Interviewer: One tyrosine stands out on this target: it sits in a loop, at the heart of the patch the binder covers. The target is an IS1 family transposase from Cyanophyceae, perhaps just one domain of it, and the binder is a nanobody. Numbering runs straight along each chain as shown.

Target sequence: MKCPHCGSEQSQKNGHRRGKQNYRCKNCSRQFIETYVHRGYSDDTRQICTRMYHSGLTLREIEGLTGISHSTIYNWAKQEGLLPNVPKENLTSDDSDSG

Starting nanobody: QVQLQESGGGTVQPGGSLKLSCSAAPEIFTDDSSVGWFRQAPGQEREFVAGIRWGSGSTYYADSVKGRFTISRDNAMNAVYLQMNSVKAEDTAVYYCAALRVDLRRFTEIALDYWGQGTQVTVSS

Backbone model:
Amino acid sequence: MKCPHCGSEQSQKNGHRRGKQNYRCKNCSRQFIETYVHRGYSDDTRQICTRMYHSGLTLREIEGLTGISHSTIYNWAKQEGLLPNVPKENLTSDDSDSG
Amino acid sequence: QVQLQESGGGTVQPGGSLKLSCSAAPEIFTDDSSVGWFRQAPGQEREFVAGIRWGSGSTYYADSVKGRFTISRDNAMNAVYLQMNSVKAEDTAVYYCAALRVDLRRFTEIALDYWGQGTQVTVSS
């Protein structure tokens, strides 16, 4: 996690603030909260998972490997146009992304 | 500066074997980490090869390498290996070690990805 104060990538967990993980920067000793994570995963994380799907892994296999739910991975693959034309009755039930 | 270090690349004949290694600092390979190998040939998209869930040891493979490659880990050495057997010309590529650390248990959803510099594997006929 990059420190918003000094740009260092060295930080340690330092409890919670308002339900979010708090960090202390190892370089500048300032504290900050992980606000970007509540919006979901990074583009790099998404790409890692969709490349796995493209290589033949099922959504459940990717879940087993990454720990990320197969519903999330399905939505990423759908948004990137990687899914075949699959009838909706064959899809697992997905809730709307509530974040 | 390098957080993941690959080694073991080189030239190998078709049908031969080669073993790649990837090592990292301890904070990179945790129970919530996924570690694996990607490869990229010139002018091609990067493709997934194999992965292992660090905590459970469960392994996963791309269709193109199933039955020929084996991924494994060594907790004591904090390392991941790719045993490449029955190699083919199509396996020629730069192989990158990659790690994804996702912490879902605390609803922080921190996802960190790490990449090595790559090691060349060349299958010469």

What surrounds that tyrosine?

Designer: It is the target's Tyr41. Near it lie Asp44, Thr45 and Ile48 on a helix, and further off an oily stretch with Met52, Leu57 and Leu65. In the starting design, the binder's Arg53 holds the Leu65 end, Leu100 sits mid-patch, and Ala111 rests on Tyr41. Nothing has been tested at the bench: the structures and the effects on binding are all computed.

Interviewer: Start with L100Y + E109M. Is it predicted to bind the target better or worse than the baseline?

Designer: The binder's Leu100 touches the target's Thr45, Ile48 and Thr66, while Glu109 only grazes Val37 and Gly40. The prediction is neither: binding is about the same, and the baseline stays. Tyr100 now meets Thr45, Thr66 and Ile68, and Met109 reaches Thr45 and Ile48. But the pose shifts, and the binder's Val102 lets go of Ile68. Gains and losses probably cancel.

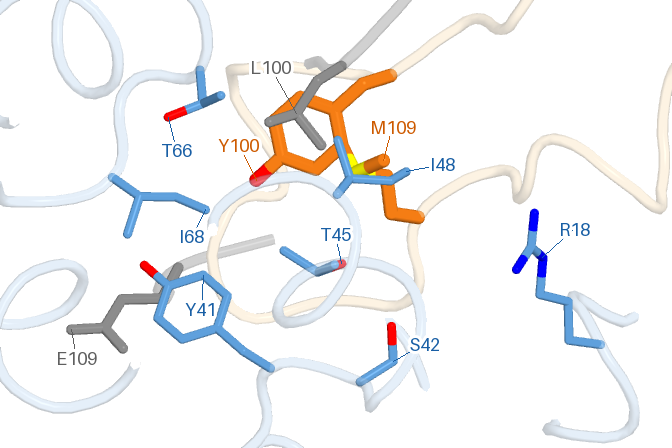
L100Y + E109M near the target's Thr45, Ile48, Thr66 and Ile68, with the old side chains gray, the new ones orange and the target's residues blue. Dashes in these pictures mark polar contacts in a single prediction; some don't hold up in repeat predictions, and the text doesn't count them.

Interviewer: Would V102A + L104N be expected to compromise the hold on the target?

Designer: Val102 rests on the target's Ile68, and Leu104 makes only slight contact with Tyr41 and Gly67. Compromise is unlikely; the predicted hold stays about the same, and so does the baseline. Neither new residue keeps a steady contact, though the binder's Glu45 now settles against the target's Arg51. That may offset the smaller, less oily side chains.

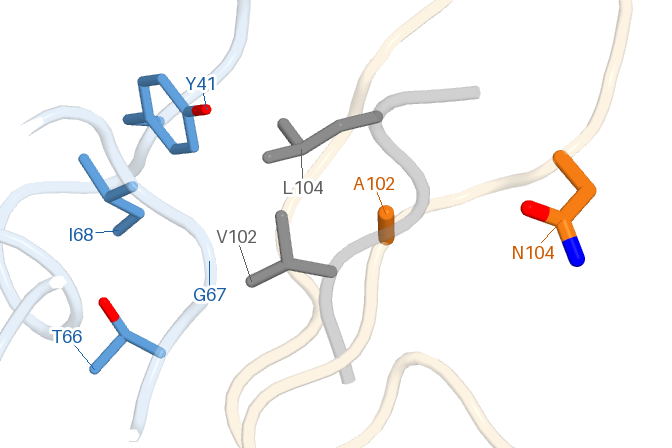
V102A + L104N, with the target's Tyr41, Thr66, Gly67 and Ile68.

Interviewer: Now four swaps together, G51R + Y60I + V102I + I110F. Is the prediction better or worse than the baseline?

Designer: Gly51 grazes the target's Leu65. Tyr60 covers Leu57, Glu61, Gly64 and Leu65, Val102 meets Ile68, and Ile110 has no steady contact. The prediction is far worse, so the baseline stands. The model can't place this variant reliably, so there are no new contacts to read. Arginine brings bulk and charge where glycine has neither, which may hurt, but four swaps together isolate nothing.

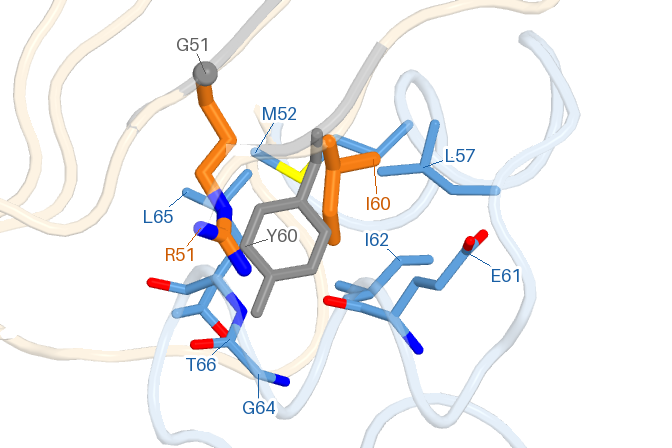
G51R and Y60I laid onto the earlier design's pose, near the target's Leu57, Glu61, Gly64 and Leu65.

Interviewer: What is S34A + G51D + D113M predicted to do to the strength of the complex?

Designer: Ser34 rests on the target's Leu65, which Gly51 just brushes. Asp113 sits close to the target's Asp44, two negative charges side by side. The round is predicted to weaken the complex badly, and the baseline is unchanged. Again no trustworthy pose emerges. Methionine does remove the like charge, yet that doesn't rescue the round. A new charge beside oily Leu65 is one possible cost.

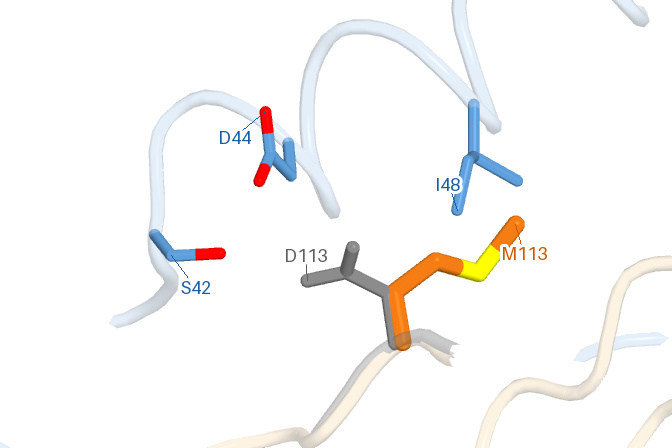
D113M laid onto the earlier design's pose, with the target's Ser42, Asp44 and Ile48.

Interviewer: True or false: S56G + L100V + L112F is predicted to outperform the baseline.

Designer: Ser56 and Leu112 have no steady contacts; Leu100 has its three, Thr45, Ile48 and Thr66. False: the variant is predicted to underperform, and the baseline holds. Val100 keeps only Ile48, Phe112 comes just within reach of the target's Arg51, and Gly56 still touches nothing steadily. The whole pose differs too, so the contacts don't show which swap is to blame.

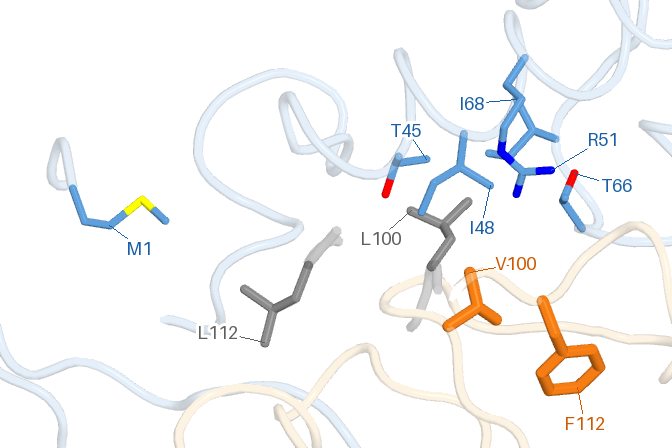
L100V + L112F, with the target's Thr45, Ile48, Arg51 and Thr66 among the residues drawn.

Interviewer: How is R53W + L100T predicted to compare with the baseline?

Designer: The Arg53 side chain hydrogen-bonds to the backbone of the target's Leu65 and Thr66 and lies against Leu65. Leu100 is as before. By prediction the variant probably underperforms, so the baseline remains. With no dependable pose, the new contacts are unknown. Tryptophan lacks arginine's charge and threonine is smaller and more polar than leucine; either could contribute.

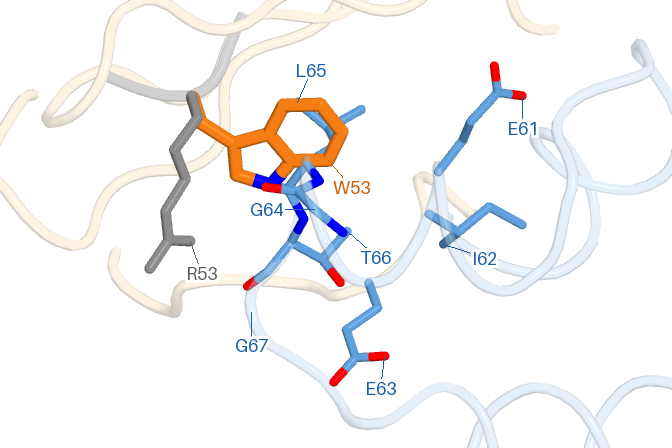
R53W laid onto the earlier design's pose, near the target's Gly64, Leu65 and Thr66.

Interviewer: Say I'm deciding whether to order S34F + R53I + R106Y. Is its predicted binding better or worse?

Designer: Ser34 and Arg53 both work on the target's Leu65, and Arg53 also bonds to the backbone at Thr66. Arg106 has no steady contact. The prediction is worse, and the baseline stays. The model gives no clear placement here either. Isoleucine's side chain can't form hydrogen bonds, so losing arginine's is a likely part of the cost, though the other swaps can't be excluded.

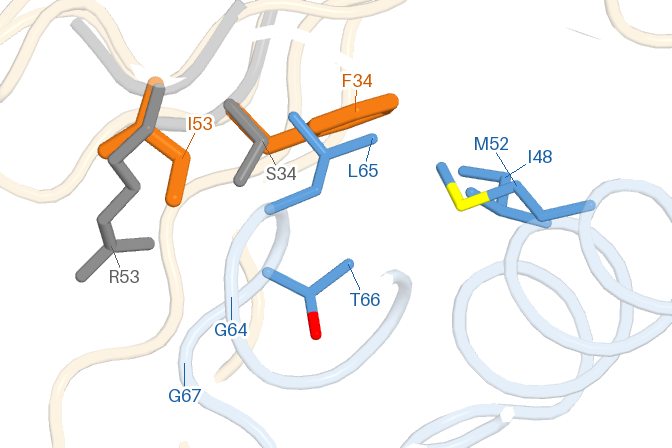
S34F and R53I laid onto the earlier design's pose, with the target's Met52, Leu65 and Thr66 among the residues drawn.

Interviewer: Would A111Y + D113N be expected to compromise the hold?

Designer: Ala111 rests on the target's Tyr41, and Asp113 faces Asp44, like charge to like. Compromise is unlikely; the hold is predicted to tighten by a large margin, and this variant becomes the baseline. Tyr111 touches both Tyr41 and Ile68. Asn113 hydrogen-bonds to Ser42, Asp44 and Thr45, and the binder's Trp115 gains a bond to Asp44. Val102 loses Ile68. Swapping a charged side chain for a neutral polar one may help, but the two swaps aren't separated.

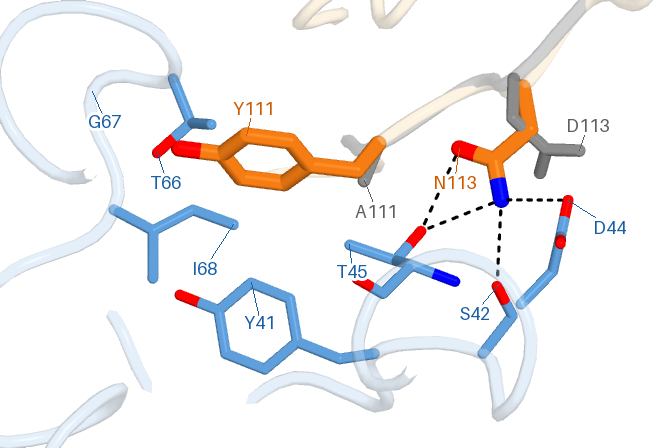
A111Y + D113N, the old binder laid onto the new pose, with the target's Tyr41, Ser42, Asp44, Thr45 and Ile68.

Interviewer: On that new baseline, is S34V + L104N + F107L predicted to bind better or worse?

Designer: Ser34 now hydrogen-bonds to the backbone of the target's Leu65 as well as resting on it. Leu104 meets the target's Tyr36, and Phe107 meets Gln31 and Phe32. Worse, by prediction; the baseline holds. Val34 touches Leu65 and Thr66, but Asn104 has nothing steady, Leu107 just grazes Pro4, and Arg53 drops its bond at Thr66. The combined losses may explain it; no single one is isolated.

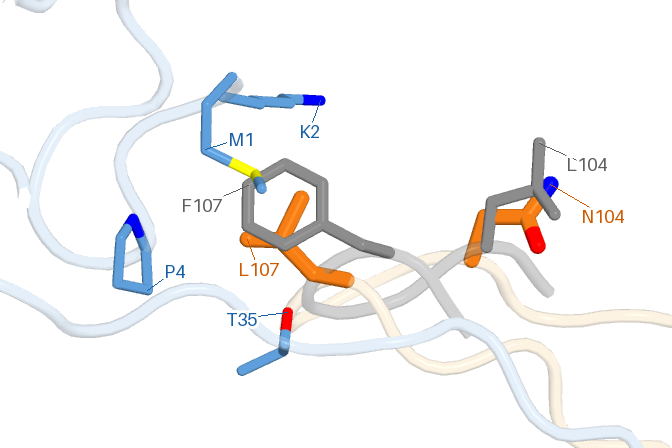
L104N + F107L, the old binder laid onto the new pose, near the target's Met1, Lys2, Pro4 and Thr35.

Interviewer: What is F107W + T108S + Y111H + N113Q predicted to do to the strength of the complex?

Designer: Phe107 sits on the target's Gln31 and Phe32, Thr108 brushes Tyr36, Tyr111 holds Tyr41 and Ile68, and Asn113 has its three hydrogen bonds. The complex is predicted to be much weaker, so the baseline stays. The pose shifts. Trp107 touches nothing steadily, Ser108 finds His38, and His111 keeps only Tyr41. Gln113 bonds just to the backbone of Asp44, while touching Asp44 and Ile48. Trp115 loses its bond to Asp44. Glutamine is longer than asparagine and may suit this spot less well, but it isn't tested alone.

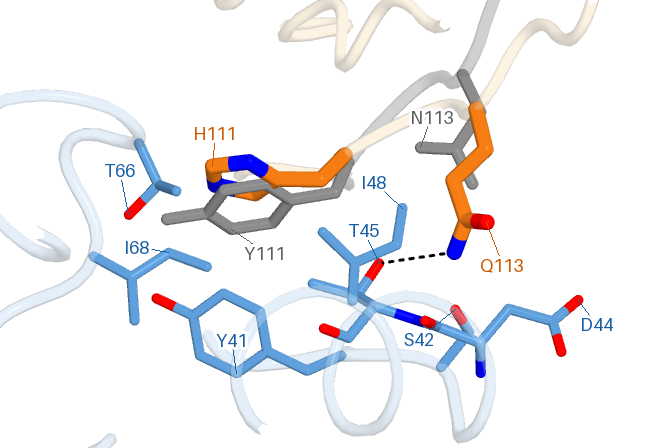
Y111H + N113Q, with the target's Tyr41, Ser42, Asp44, Thr45 and Ile68 among the residues drawn.

Interviewer: True or false: L104H + Y111F + N113D is predicted to outperform the baseline.

Designer: The old contacts are the same ones: Leu104 on the target's Tyr36, Tyr111 on Tyr41 and Ile68, Asn113 bonded to Ser42, Asp44 and Thr45. False; the two are predicted to tie, and the baseline is kept. Phe111 holds both of tyrosine's partners, so the ring may matter more than the hydroxyl. His104 has no steady contact. Asp113 brings back the like charge near Asp44, and Trp115's bond there goes. The contacts don't explain why that costs so little.

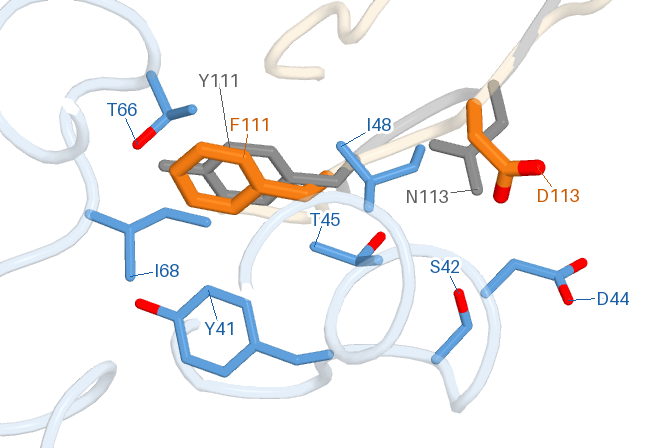
Y111F + N113D, with the target's Tyr41, Ser42, Asp44, Thr45 and Ile68 among the residues drawn.

Interviewer: How is S58M + Y60H + F107Y + Y111A predicted to compare?

Designer: Ser58 touches nothing steadily. Tyr60 covers the target's Glu61, Gly64 and Leu65, Phe107 sits on Gln31 and Phe32, and Tyr111 on Tyr41 and Ile68. By prediction it probably outperforms the baseline, and so takes its place. Met58 lies on Gly64, His60 on Leu57 and Glu61, and Ala111 on Tyr41 and Thr45, while Tyr107 merely grazes Glu34. Val102 regains Ile68, but Ser34 loses its bond to Leu65. Methionine's greater reach than serine's may help, though the credit is shared among four swaps.

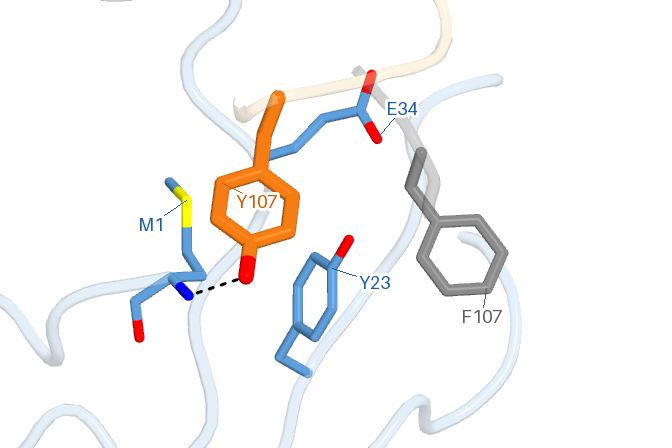
F107Y, the old binder laid onto the new pose, with the target's Met1, Tyr23 and Glu34.

Interviewer: From there, is G51Q + L104I + Y107L predicted to bind better or worse?

Designer: All three old residues have only slight contacts: Gly51 with the target's Leu65, Leu104 with Tyr41, Tyr107 with Glu34. The prediction is far worse, and the baseline stands. Ile104 gains Thr66, but Gln51 and Leu107 hold nothing, and the pose is different. Glutamine is much bulkier than glycine, which may be what upsets the fit.

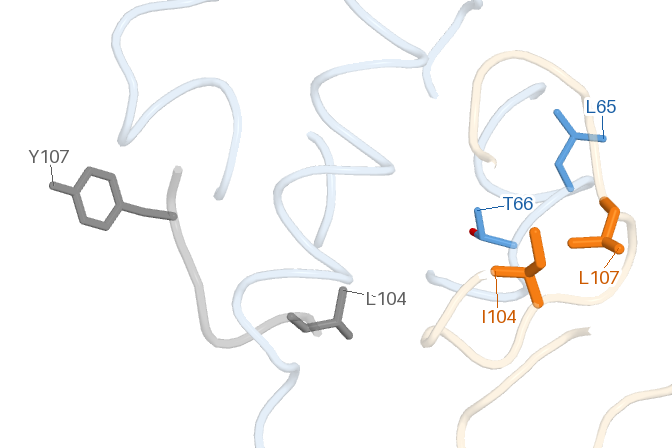
L104I + Y107L, the old binder laid onto the new pose, near the target's Leu65 and Thr66.

Interviewer: Would R53Q + L100V + L104W + E109D be expected to compromise the hold?

Designer: Arg53 bonds to the backbone of the target's Leu65 and Thr66, and Leu100 touches Thr45 and Thr66. Leu104 and Glu109 barely meet Tyr41 and Gly40, respectively. Yes, the hold is predicted to suffer badly; the baseline stays. Gln53 still rests on Leu65 but makes neither hydrogen bond. Val100 moves to Ile48, Trp104 finds nothing steady, and Asp109 still only skims Gly40. Glutamine is shorter than arginine and uncharged, a plausible cause among four swaps.

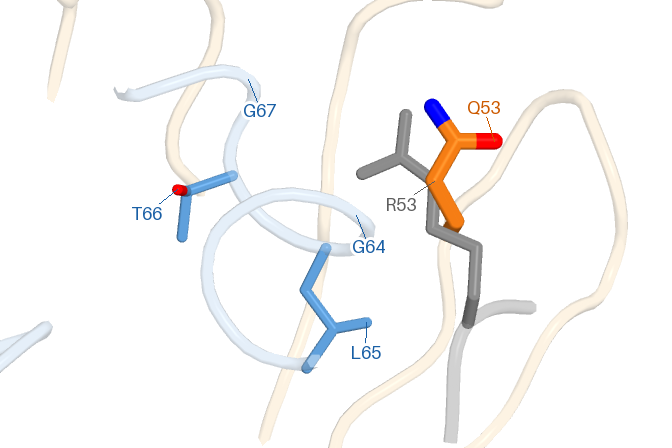
R53Q, with the target's Gly64, Leu65, Thr66 and Gly67.

Interviewer: S34M + L100V + T108V: is the prediction better or worse than the baseline?

Designer: Ser34 rests on the target's Leu65, Leu100 on Thr45 and Thr66, and Thr108 on nothing steady. Better, by prediction, and the baseline moves to this variant. Met34 spans Met52, Leu65 and Thr66, Val100 sits on Ile48, and Val108 comes close to His38 and Gly40. The backbones of Tyr107 and Glu109 now bond with that of His38, and Glu109 rests on Arg39. Asn113 loses Ser42, and Phe48's backbone loses its bond to Ser55. A larger, oilier residue at 34 may suit its oily neighbors, but it shares the credit.

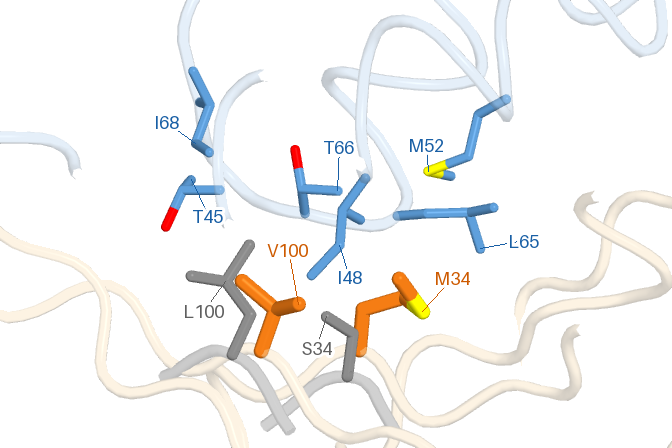
S34M + L100V, with the target's Ile48, Met52, Leu65 and Thr66 among the residues drawn.

Interviewer: What is M34Q + G51Y + V102L predicted to do to the strength of the complex?

Designer: Met34 covers the target's Met52, Leu65 and Thr66, Gly51 skims Leu65, and Val102 holds Ile68. The predicted effect is a severe weakening; the baseline is unchanged. No reliable pose comes with it. Glutamine puts a polar group among oily neighbors, and tyrosine adds bulk at 51. Either may hurt.

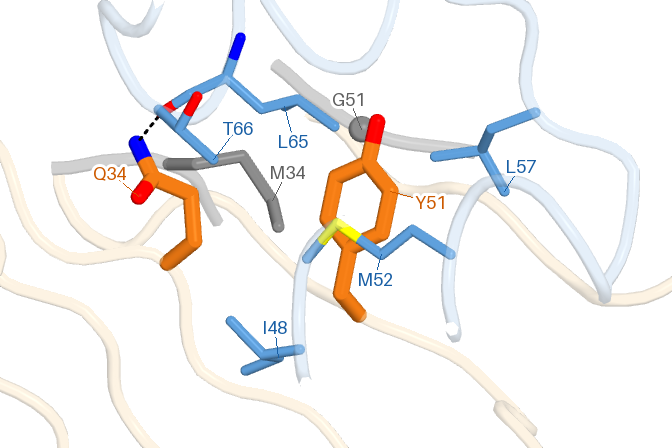
M34Q + G51Y, with the target's Ile48, Met52, Leu57, Leu65 and Thr66.

Interviewer: True or false: G51D + I52L + R53H + E109W is predicted to outperform the baseline.

Designer: Gly51 and Ile52 lightly touch the target's Leu65, where Arg53 has its usual grip. Glu109 now forms a salt bridge with Arg39, a hydrogen bond to Tyr41, and backbone bonds with His38 and Gly40. False; it is predicted to underperform by a wide margin, and the baseline stays. The new contacts can't be read with confidence. Uncharged tryptophan can't replace the salt bridge, one likely loss among several.

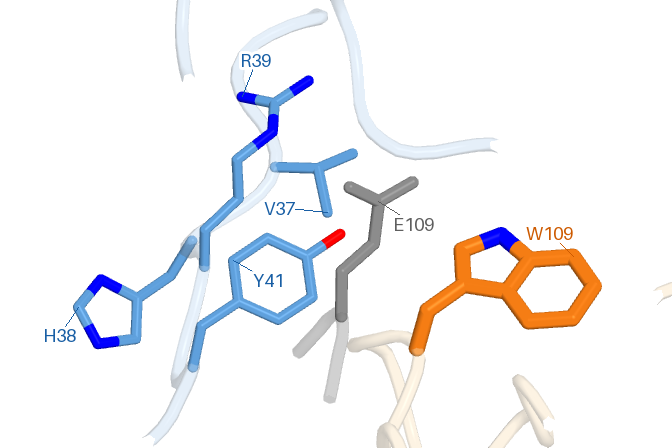
E109W laid onto the earlier design's pose, with the target's Val37, His38, Arg39 and Tyr41.

Interviewer: So which design comes out on top?

Designer: The variant from the S34M + L100V + T108V round. It also carries D113N, S58M, Y60H and F107Y, while position 111 is back to alanine. It is predicted to bind far better than the start.

Final nanobody: QVQLQESGGGTVQPGGSLKLSCSAAPEIFTDDSMVGWFRQAPGQEREFVAGIRWGSGMTHYADSVKGRFTISRDNAMNAVYLQMNSVKAEDTAVYYCAAVRVDLRRYVEIALNYWGQGTQVTVSS

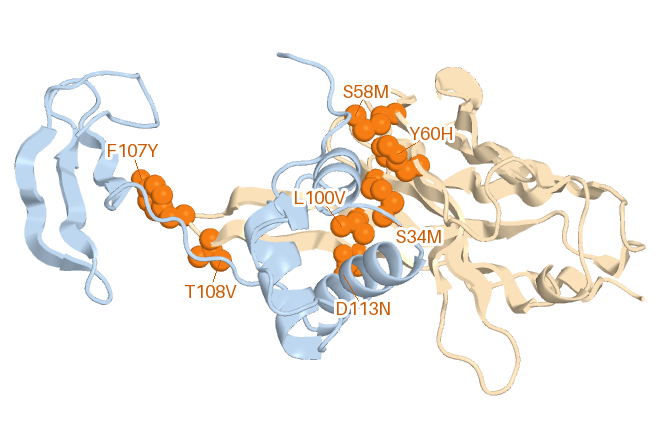
The whole final complex, target pale blue and binder pale orange, with side chains that differ from the start as orange spheres.

Interviewer: What does this target want from a binder?

Designer: At the Leu65 end, the predictions favor a long, positively charged side chain at 53 that can hydrogen-bond to the target's backbone. Tryptophan, isoleucine, glutamine and histidine all sit in losing rounds, though never alone. They favor leaving Gly51 as it is: every larger residue tried there falls in a round predicted to be far worse, again always with company. At 34, methionine appears to suit the oily surface of Met52 and Leu65, while alanine, valine, phenylalanine and glutamine all appear in losing rounds, so oiliness alone may not be enough.

Interviewer: And around Tyr41 and Asp44?

Designer: The predictions favor asparagine at 113: short, polar and uncharged. Aspartate ties in its round, so the like charge near Asp44 isn't clearly ruinous, while glutamine and methionine appear only in losing rounds. Position 111 seems to accept alanine, tyrosine or phenylalanine against Tyr41; histidine appears only in a losing round. Glu109 pairs with the target's Arg39 in the final pose, so that charge looks worth keeping, although methionine there ties in an early round. Position 100 seems to want something modest and oily against Ile48. Valine there appears in both winning and losing rounds, so its neighbors matter.

Interviewer: Anything else to hold on to?

Designer: Val102 on Ile68, Met58 on Gly64, and His60 on Leu57, Glu61 and Leu65 complete the binding loops' share. The framework helps too: Phe38 and Trp115 meet Ile48, Phe48 covers Met52 and Leu57, and Glu45 pairs with Arg51. No swap tests those four. In short, the predictions favor oily side chains over the oily patch, arginine at 53, a small neutral polar residue by Asp44, and nothing larger than glycine at 51.